# Reading replacements in a minibinder for a bacterial Hsp90 activator homologue-like protein

The target is a bacterial Activator of Hsp90 ATPase homologue 1/2-like C-terminal domain-containing protein, or possibly one domain of it.

Target sequence: MGESTTTRFIKAPRSRVYPALVDGQAIAAWLCPEGATSRLHECVPEVGGHLRMEITHAPGPDGTRLFDLVFAELRPDEAVVWRGSFVSDDPVMGSEMQLTFTLRDEADGTRITLRHEGLPETISVEDNERGSESSLNNLARLVEGGGGP

Starting minibinder: SSSRPLTPEEEEIFRLFQELFEKMRERGLERAANRMADMDFFLGYASPEAFLRKSEEKLEAYLERLRRSGDPRDREIIELVEEILRRIRAAR

Computed backbone of the complex, before any changes:
């Protein structure tokens, strides 16, 4: 299983960044690639609560996927841990992964770090890092643009 | 590179992949088709450019194996793989 780490500066305080990591509508917006669509099924931002959403990015039945994640840890303004899987019958692609977001003050904003553990070996770490960078760029735009909770 | 909408050419490539998966499933290759479909989703989700690059590599290797096998049940799959490769090469 692979692991990636992606970091980004966000010009906003941790108190604006953290809510976007636990609010389902915000997550559906920043996690979803431009041009794709998402459908939020559930977001219960409590330890043990589920984040369930679909992302559609391509035509045809295989262009939609369900993500089912649990909030494993919630530390306000400091960290969020999601644990769960890309829903798949394939044991490699459906294996459990963990995403750890940590927030630290830096200059006049926030340094966010995403550690993604449990990457299926069939997914390159480099490709995952590119996707993570894209998502964190979307997050930054959301919270820097005044799109608060 | 950042996520972006698929171009019409990329949408057609995904549509042809959908046909490929259907033929693979009909031919009894369901697990292989489902794995490829999951990979295509994840790569396209992360980066359409990475999707095109990795798909070309993957399909070239797959086509070589299919031709070496010579199984007549694979004829429609071979034709689809060849068409997808032509479009990927034209789009890159």
């Amino acid at each position: 299983m692979g692991e990636s780490t992606t970091t980004r500066f966000i010009k906003a305080p941790r108190s604006r960044v953290y809510p976007a990591l636990v609010d389902g509508q915000a997550i559906a917006a920043w996690l979803c690639p431009e041009g794709a669509t998402s459908r939020l099924h559930e977001c219960v931002p409590e330890v043990g609560g589920h984040l369930r959403m679909e992302i559609t990015h391509a035509p045809g039945p295989d262009g939609t996927r369900l993500f089912d994640l649990v909030f494993a840890e919630l530390r306000p303004d400091e960290a969020v841990v999601w644990r769960g899987s890309f829903v798949s019958d394939d044991p490699v692609m459906g294996s459990e992964m963990q995403l750890t977001f940590t927030l630290r003050d830096e200059a006049d904003g926030t340094r966010i770090t995403l550690r993604h553990e449990g990457l299926p070996e069939t997914i390159s770490v480099e490709d995952n890092e590119r996707g993570s960078e894209s998502s964190l760029n979307n997050l930054a735009r959301l919270v820097e643009g005044g799109g608060g909770p | 590179s950042s996520s972006r909408p698929l171009t019409p050419e990329e949408e057609e490539i995904f549509r042809l992949f959908q046909e490929l998966f259907e033929k693979m499933r009909e031919r009894g290759l369901e697990r292989a088709a489902n794995r490829m479909a999951d990979m295509d989703f994840f790569l396209g989700y992360a980066s359409p450019e990475a999707f095109l690059r990795k798909s070309e590599e993957k399909l070239e290797a797959y086509l070589e194996r299919l031709r070496r096998s010579g199984d007549p049940r694979d004829r429609e799959i071979i034709e689809l793989v060849e068409e997808i490769l032509r479009r990927i090469r034209a789009a890159r």

All structures and outcomes here come from computed predictions, with nothing measured.

## Mutant 1

Q: In the binder's second helix, F42 rests on target I123, and A46 grazes target D127 and G131. Do F to L at position 42 and A to S at position 46 make the binder stick better?

A: Yes, predicted binding improves, and this becomes the best design so far. L42 reaches target F86, M93 and P120 as well as I123, while S46 meets D127. Leucine may fit this hydrophobic patch better than a rigid ring, though either replacement could be responsible.

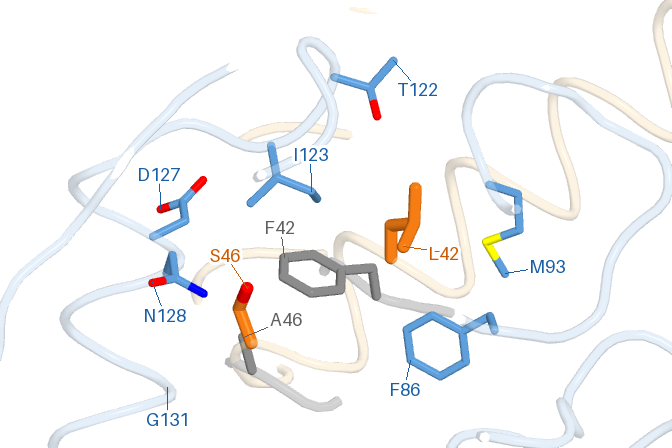
Replacements at binder positions 42 and 46 near target F86, M93, I123 and D127, with old side chains gray, new ones orange and target residues blue. Only one of the repeated predictions is pictured each time, with dashes for its possible hydrogen bonds; the discussion ignores those that don't recur across predictions.

## Mutant 2

Q: Binder F41 nestles among target I55, H57, R65, F86 and their neighbors, and binder R53 pairs with target D127 near R130. Is F to P at position 41 with R to N at position 53 a gain, a loss or neutral?

A: A large predicted loss, with no reliable placement on the target. Proline removes a well-surrounded ring and tends to break helices, while asparagine gives up a salt bridge.

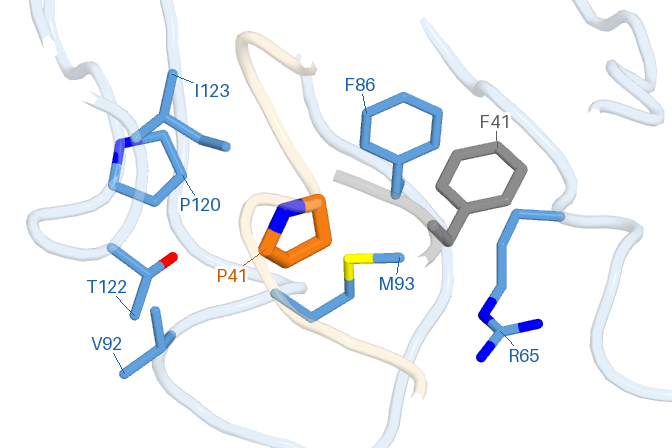
F to P at position 41, overlaid on the earlier pose, near target R65, F86 and M93.

## Mutant 3

Q: Binder Q18, in the first helix, hydrogen-bonds to target D62. Binder D38 pairs with target R65, and binder L42 sits in the hydrophobic patch. Does affinity improve with Q to R at position 18, D to N at position 38 and L to S at position 42?

A: No, predicted affinity drops sharply, and the arrangement of the complex becomes uncertain. Hydrogen bonds, a charge pair and hydrophobic contact are all at stake, so blame cannot be assigned.

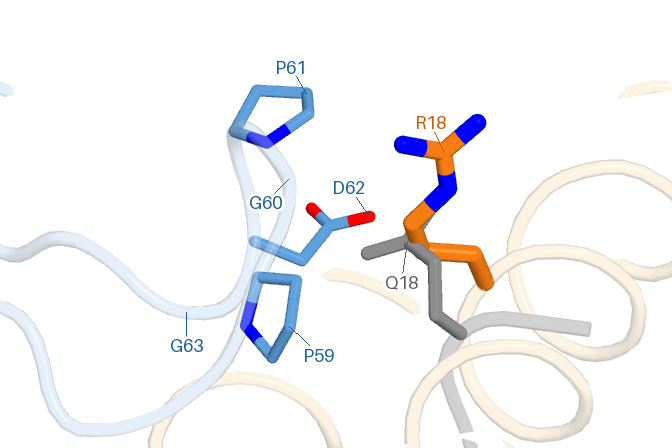
Q to R at position 18 beside target P61 and D62.

## Mutant 4

Q: Binder R4, in the opening loop, contacts target E34 and G35. Binder F41 lies by target I55 and F86, and binder A50 touches target D127. Do R to N at position 4, F to L at position 41 and A to I at position 50 help binding?

A: No, predicted binding is much worse, and no dependable complex emerges. Leucine is hydrophobic but may not replace the ring's broad face. Losing the charge that pairs with E34 could also matter.

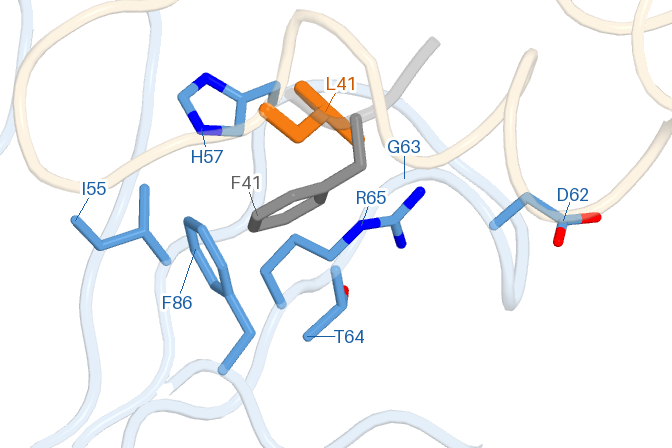
F to L at position 41 among target I55, H57, R65 and F86.

## Mutant 5

Q: Binder S1 skims target A29 and C32, binder R4 pairs with target E34, and binder L42 touches target F86, M93 and I123. How would you label S to F at position 1, R to H at position 4 and L to R at position 42?

A: A heavy predicted loss, leaving the binder's position unresolved. Putting a charge into a hydrophobic patch is a plausible cause, although the loop replacements may contribute.

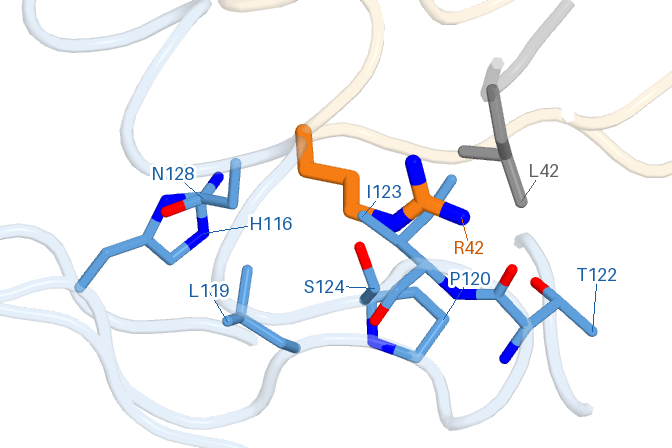
L to R at position 42, overlaid on the earlier pose, near target P120, I123 and N128.

## Mutant 6

Q: Binder D38 forms a salt bridge with target R65, while binder S46 and A50 both touch target D127. Does affinity rise with D to S at position 38, S to F at position 46 and A to Y at position 50?

A: No, expected affinity falls steeply, with no trustworthy binding mode. Serine cannot supply the charge that matches R65, and aromatic rings may crowd the space beside D127.

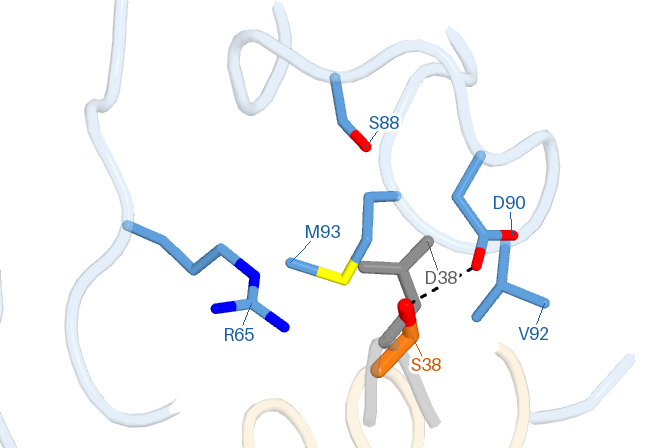
D to S at position 38 near target R65, D90 and M93.

## Mutant 7

Q: Binder M39 touches target T122, binder L42 occupies the patch around target I123, and binder Y45 lies against target P33, I55 and F86. Do M to R at position 39, L to M at position 42 and Y to M at position 45 make the binder stick better?

A: Yes, predicted binding improves, making this the best design so far. M42 keeps F86, M93 and I123, while M45 keeps P33 and I55 and trades F86 for target F67. Binder F41 also reaches F67, and R39 only brushes T122 and I123. Flexible methionines may mold well to this hydrophobic surface, but no replacement is tested alone.

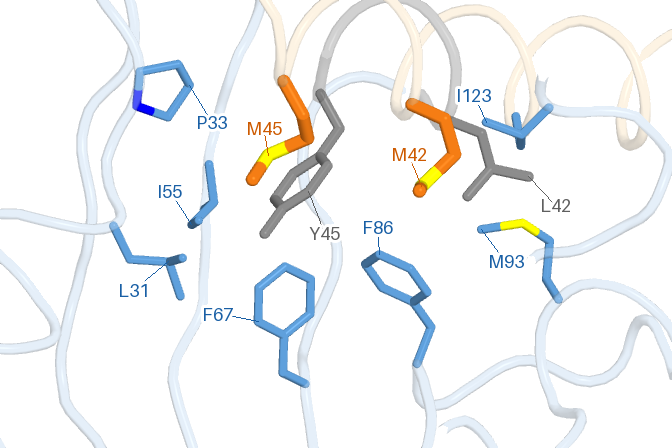
L to M at position 42 and Y to M at position 45 among target P33, I55, F67, F86 and I123.

## Mutant 8

Q: Binder L6 touches target G35, while binder F41 and M45 share target I55 and F67. Gain, loss or neutral: L to S at position 6, F to L at position 41 and M to V at position 45?

A: A large predicted loss, without a credible docked structure. All three side chains shrink, probably leaving hydrophobic surface uncovered. Valine is also less comfortable in a helix than methionine.

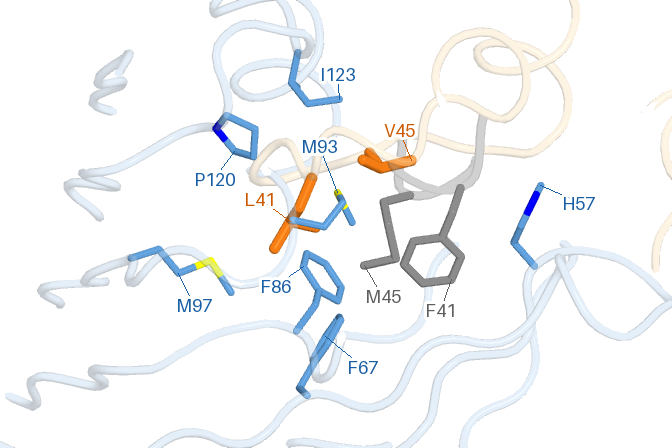
F to L at position 41 and M to V at position 45, overlaid on the earlier pose, near target H57, F67 and F86.

## Mutant 9

Q: In the second helix, binder E30 makes no lasting target contact, and binder L43 leans on target D127. Do E to T at position 30 and L to R at position 43 improve affinity?

A: Yes, predicted affinity improves, and both are carried into the best design so far. R43 forms a salt bridge with D127, while T30 stays clear of the target. Binder R39 gains a hydrogen bond to the backbone of target T122, and binder M42 exchanges target F86 and M93 for N128. Giving an acidic residue a positive partner is the likeliest explanation, though T30 could act indirectly.

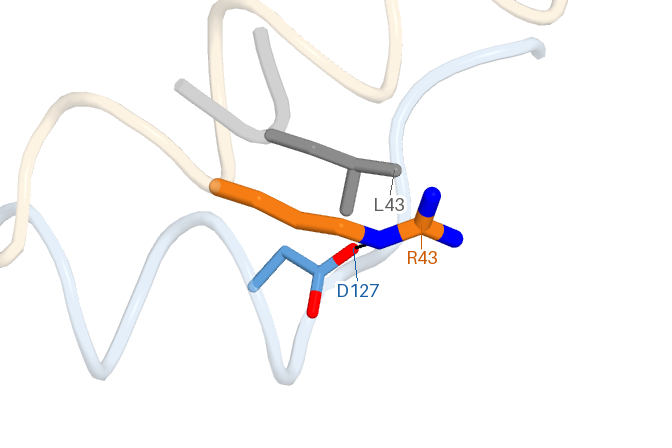
L to R at position 43 beside target D127.

## Mutant 10

Q: Binder L6 rests on target G35. Binder Q18 lies along target G60 and P61 and hydrogen-bonds to the backbone and side chain of D62. Do L to A at position 6 and Q to Y at position 18 help binding?

A: No, predicted binding is far worse, and the binder finds no convincing placement. Tyrosine probably cannot reproduce the amide's hydrogen bonding, and alanine offers the loop less contact surface.

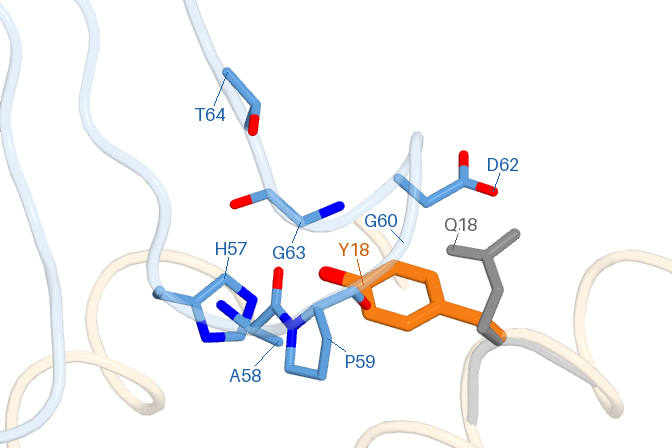
Q to Y at position 18, overlaid on the earlier pose, near target P59, G60 and D62.

## Mutant 11

Q: Binder Q18 engages target D62, and binder G44, in the second helix, just brushes target P33 and H57. What label fits Q to Y at position 18 with G to L at position 44?

A: A severe predicted loss, with the complex poorly defined. Besides the change next to D62, leucine adds bulk where there may be room only for glycine.

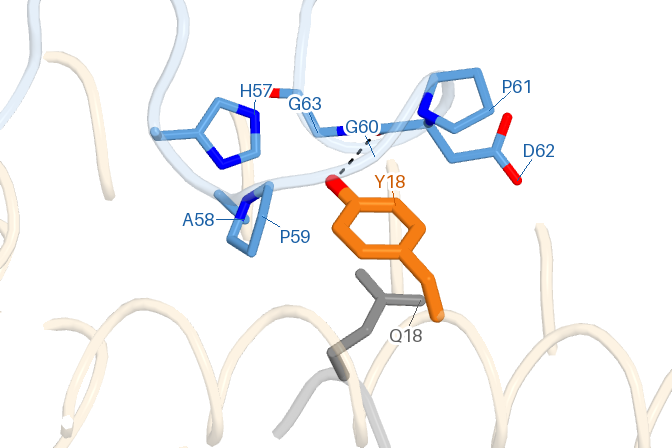
Q to Y at position 18 beside target G60, P61 and D62.

## Mutant 12

Q: Binder S69, in the third helix, has no regular target partner, whereas binder Q18 bonds to target D62. Is affinity higher with Q to Y at position 18 and S to E at position 69?

A: No, computed affinity is much lower, and no binding mode is reliable. Suspicion falls on position 18, the one at the interface, but E69 could affect the binder's own fold.

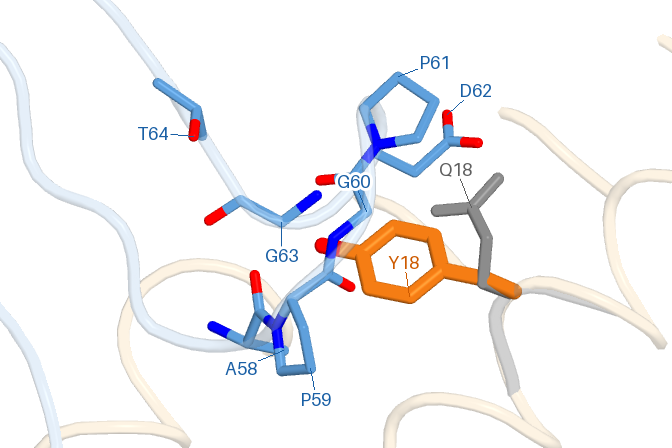
Q to Y at position 18, overlaid on the earlier pose, near target P61, D62 and G63.

## Mutant 13

Q: Binder Q18 contacts target G60, P61 and D62, while binder K58, in the third helix, has no stable target contact. Do Q to Y at position 18 and K to E at position 58 make the binder stick better?

A: No, predicted binding is worse, though less drastically. Y18 touches only P61, so the hydrogen bonds to D62 are gone, and E58 remains off the interface. Binder R39 also loses its bond to target T122, while binder R35 gains a salt bridge with target D90. Tyrosine thus seems costly but can still allow a defined complex. The contacts do not explain why this pairing suffers less.

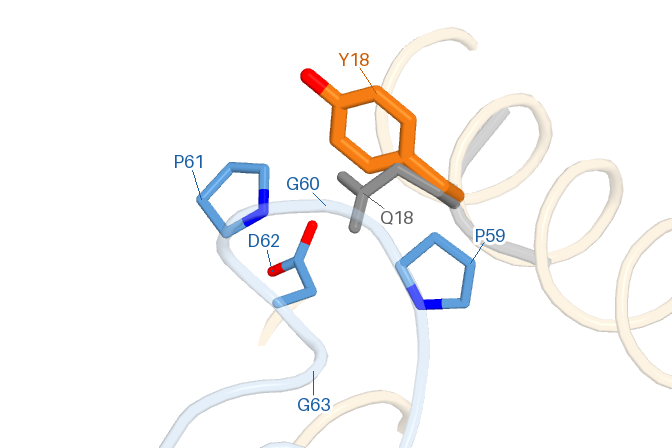
Q to Y at position 18 near target P59, P61 and D62.

## Mutant 14

Q: Binder R39 bonds to the backbone of target T122, binder F41 sits among target I55, H57, R65 and F86, and binder P48 touches target E34. How would you class R to Y at position 39, F to V at position 41 and P to I at position 48?

A: A large predicted loss, with no dependable docking. Valine probably fills too little of the ring's space. Every mutant that removes F41 fares badly, although each carries other replacements too.

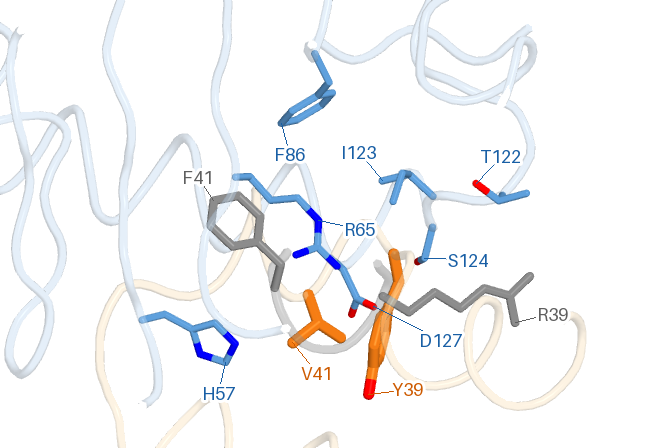
R to Y at position 39 and F to V at position 41, overlaid on the earlier pose, near target H57, F86 and T122.

## Mutant 15

Q: Binder Q18 bonds to target D62, and binder F51, in the third helix, rests against target H57. Do Q to Y at position 18 and F to G at position 51 raise affinity?

A: No, predicted affinity plunges, and the bound position is unclear. Glycine removes the ring beside H57 and may loosen the helix, adding to the likely cost of Y18.

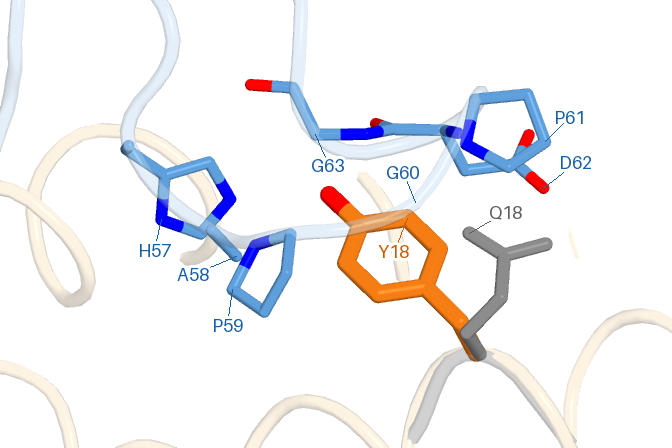
Q to Y at position 18, overlaid on the earlier pose, near target H57, P61 and D62.

## Mutant 16

Q: Binder Q18 holds target D62, binder L29 lies in a loop with no steady target partner, and binder G44 grazes target P33 and H57. Does binding benefit from Q to Y at position 18, L to E at position 29 and G to L at position 44?

A: No, predicted binding is much weaker, with no credible complex. This repeats the pair in mutant 11, and E29 does not rescue it. Its own effect cannot be separated.

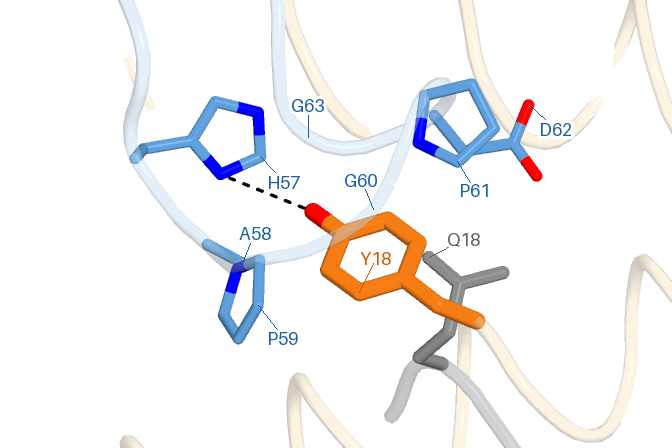
Q to Y at position 18 near target G60, D62 and G63.

## Mutant 17

Q: Binder G44 lightly contacts target P33 and H57, and binder V81, in the fourth helix, has no lasting target contact. Gain, loss or neutral: G to L at position 44 with V to A at position 81?

A: A large predicted loss. L44 presses on H57, but the binder shifts: its R4 and L6 leave target G35, and its F14 leaves target P59. Leucine seems to act as a wedge, gaining a local contact at the expense of distant ones. A81, still away from the target, might also weaken the fold.

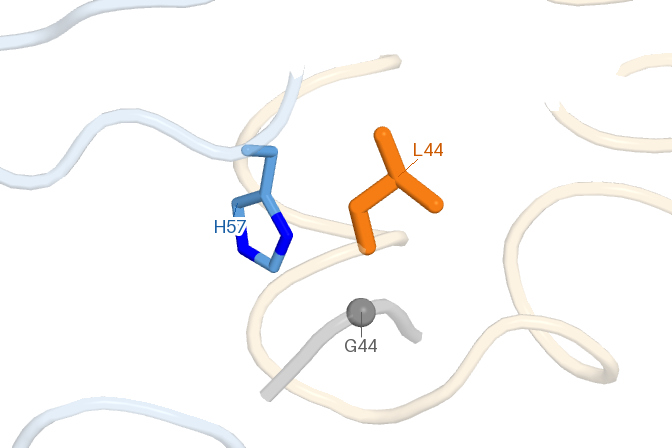
G to L at position 44 beside target H57.

## Mutant 18

Q: Binder M42 touches target I123 and N128, and the backbone of binder S46 hydrogen-bonds to target S134. Do M to F at position 42 and S to I at position 46 improve affinity?

A: No, predicted affinity drops greatly, and the placement is unreliable. The starting design accommodates F42, so the ring alone is an incomplete explanation. Branched isoleucine may obstruct the close approach to S134, or the ring may suit its new neighbors poorly.

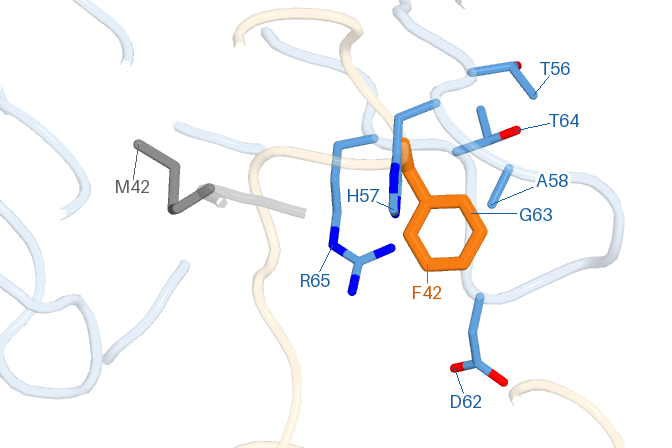
M to F at position 42, overlaid on the earlier pose, near target H57, D62 and R65.

## The best design overall

Mutant 9 is the best design, with a confidently modelled interface and far better predicted binding than the start. It accumulates T30, R39, M42, R43, M45 and S46, all in the second helix.

Final sequence: SSSRPLTPEEEEIFRLFQELFEKMRERGLTRAANRMADRDFMRGMSSPEAFLRKSEEKLEAYLERLRRSGDPRDREIIELVEEILRRIRAAR

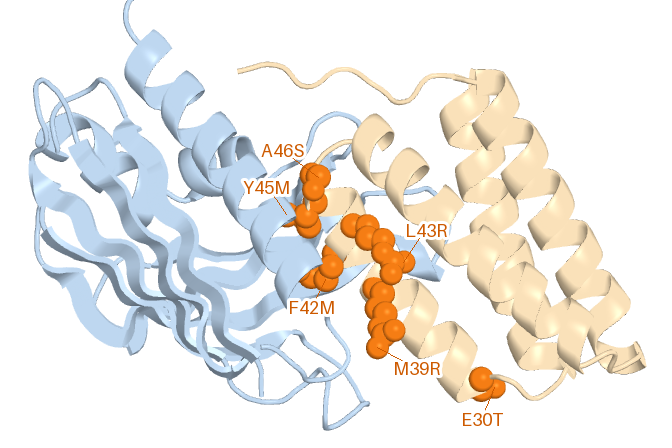
The final complex, with the target pale blue, the binder pale orange and side chains that differ from the start as orange spheres.

## What this target wants

Because the replacements come in groups, these preferences are inferences. The predictions favor a hydrophobic center on the binder's second helix: the ring of F41 against target I55, H57 and F86, leucine or methionine at position 42 by target I123, and methionine at position 45 by target P33 and I55.

Around that center, they favor matched polar partners. Binder Q18 and R25 engage target D62, binder D38 pairs with target R65, binder R43 pairs with target D127, and binder R39 bonds to the backbone of target T122.

They also favor small residues where the chains come close, with glycine at binder position 44 and serine at position 46. They weigh against adding bulk there, shrinking F41, removing the charge of D38, putting serine or arginine at position 42, and trading the amide of Q18 for tyrosine.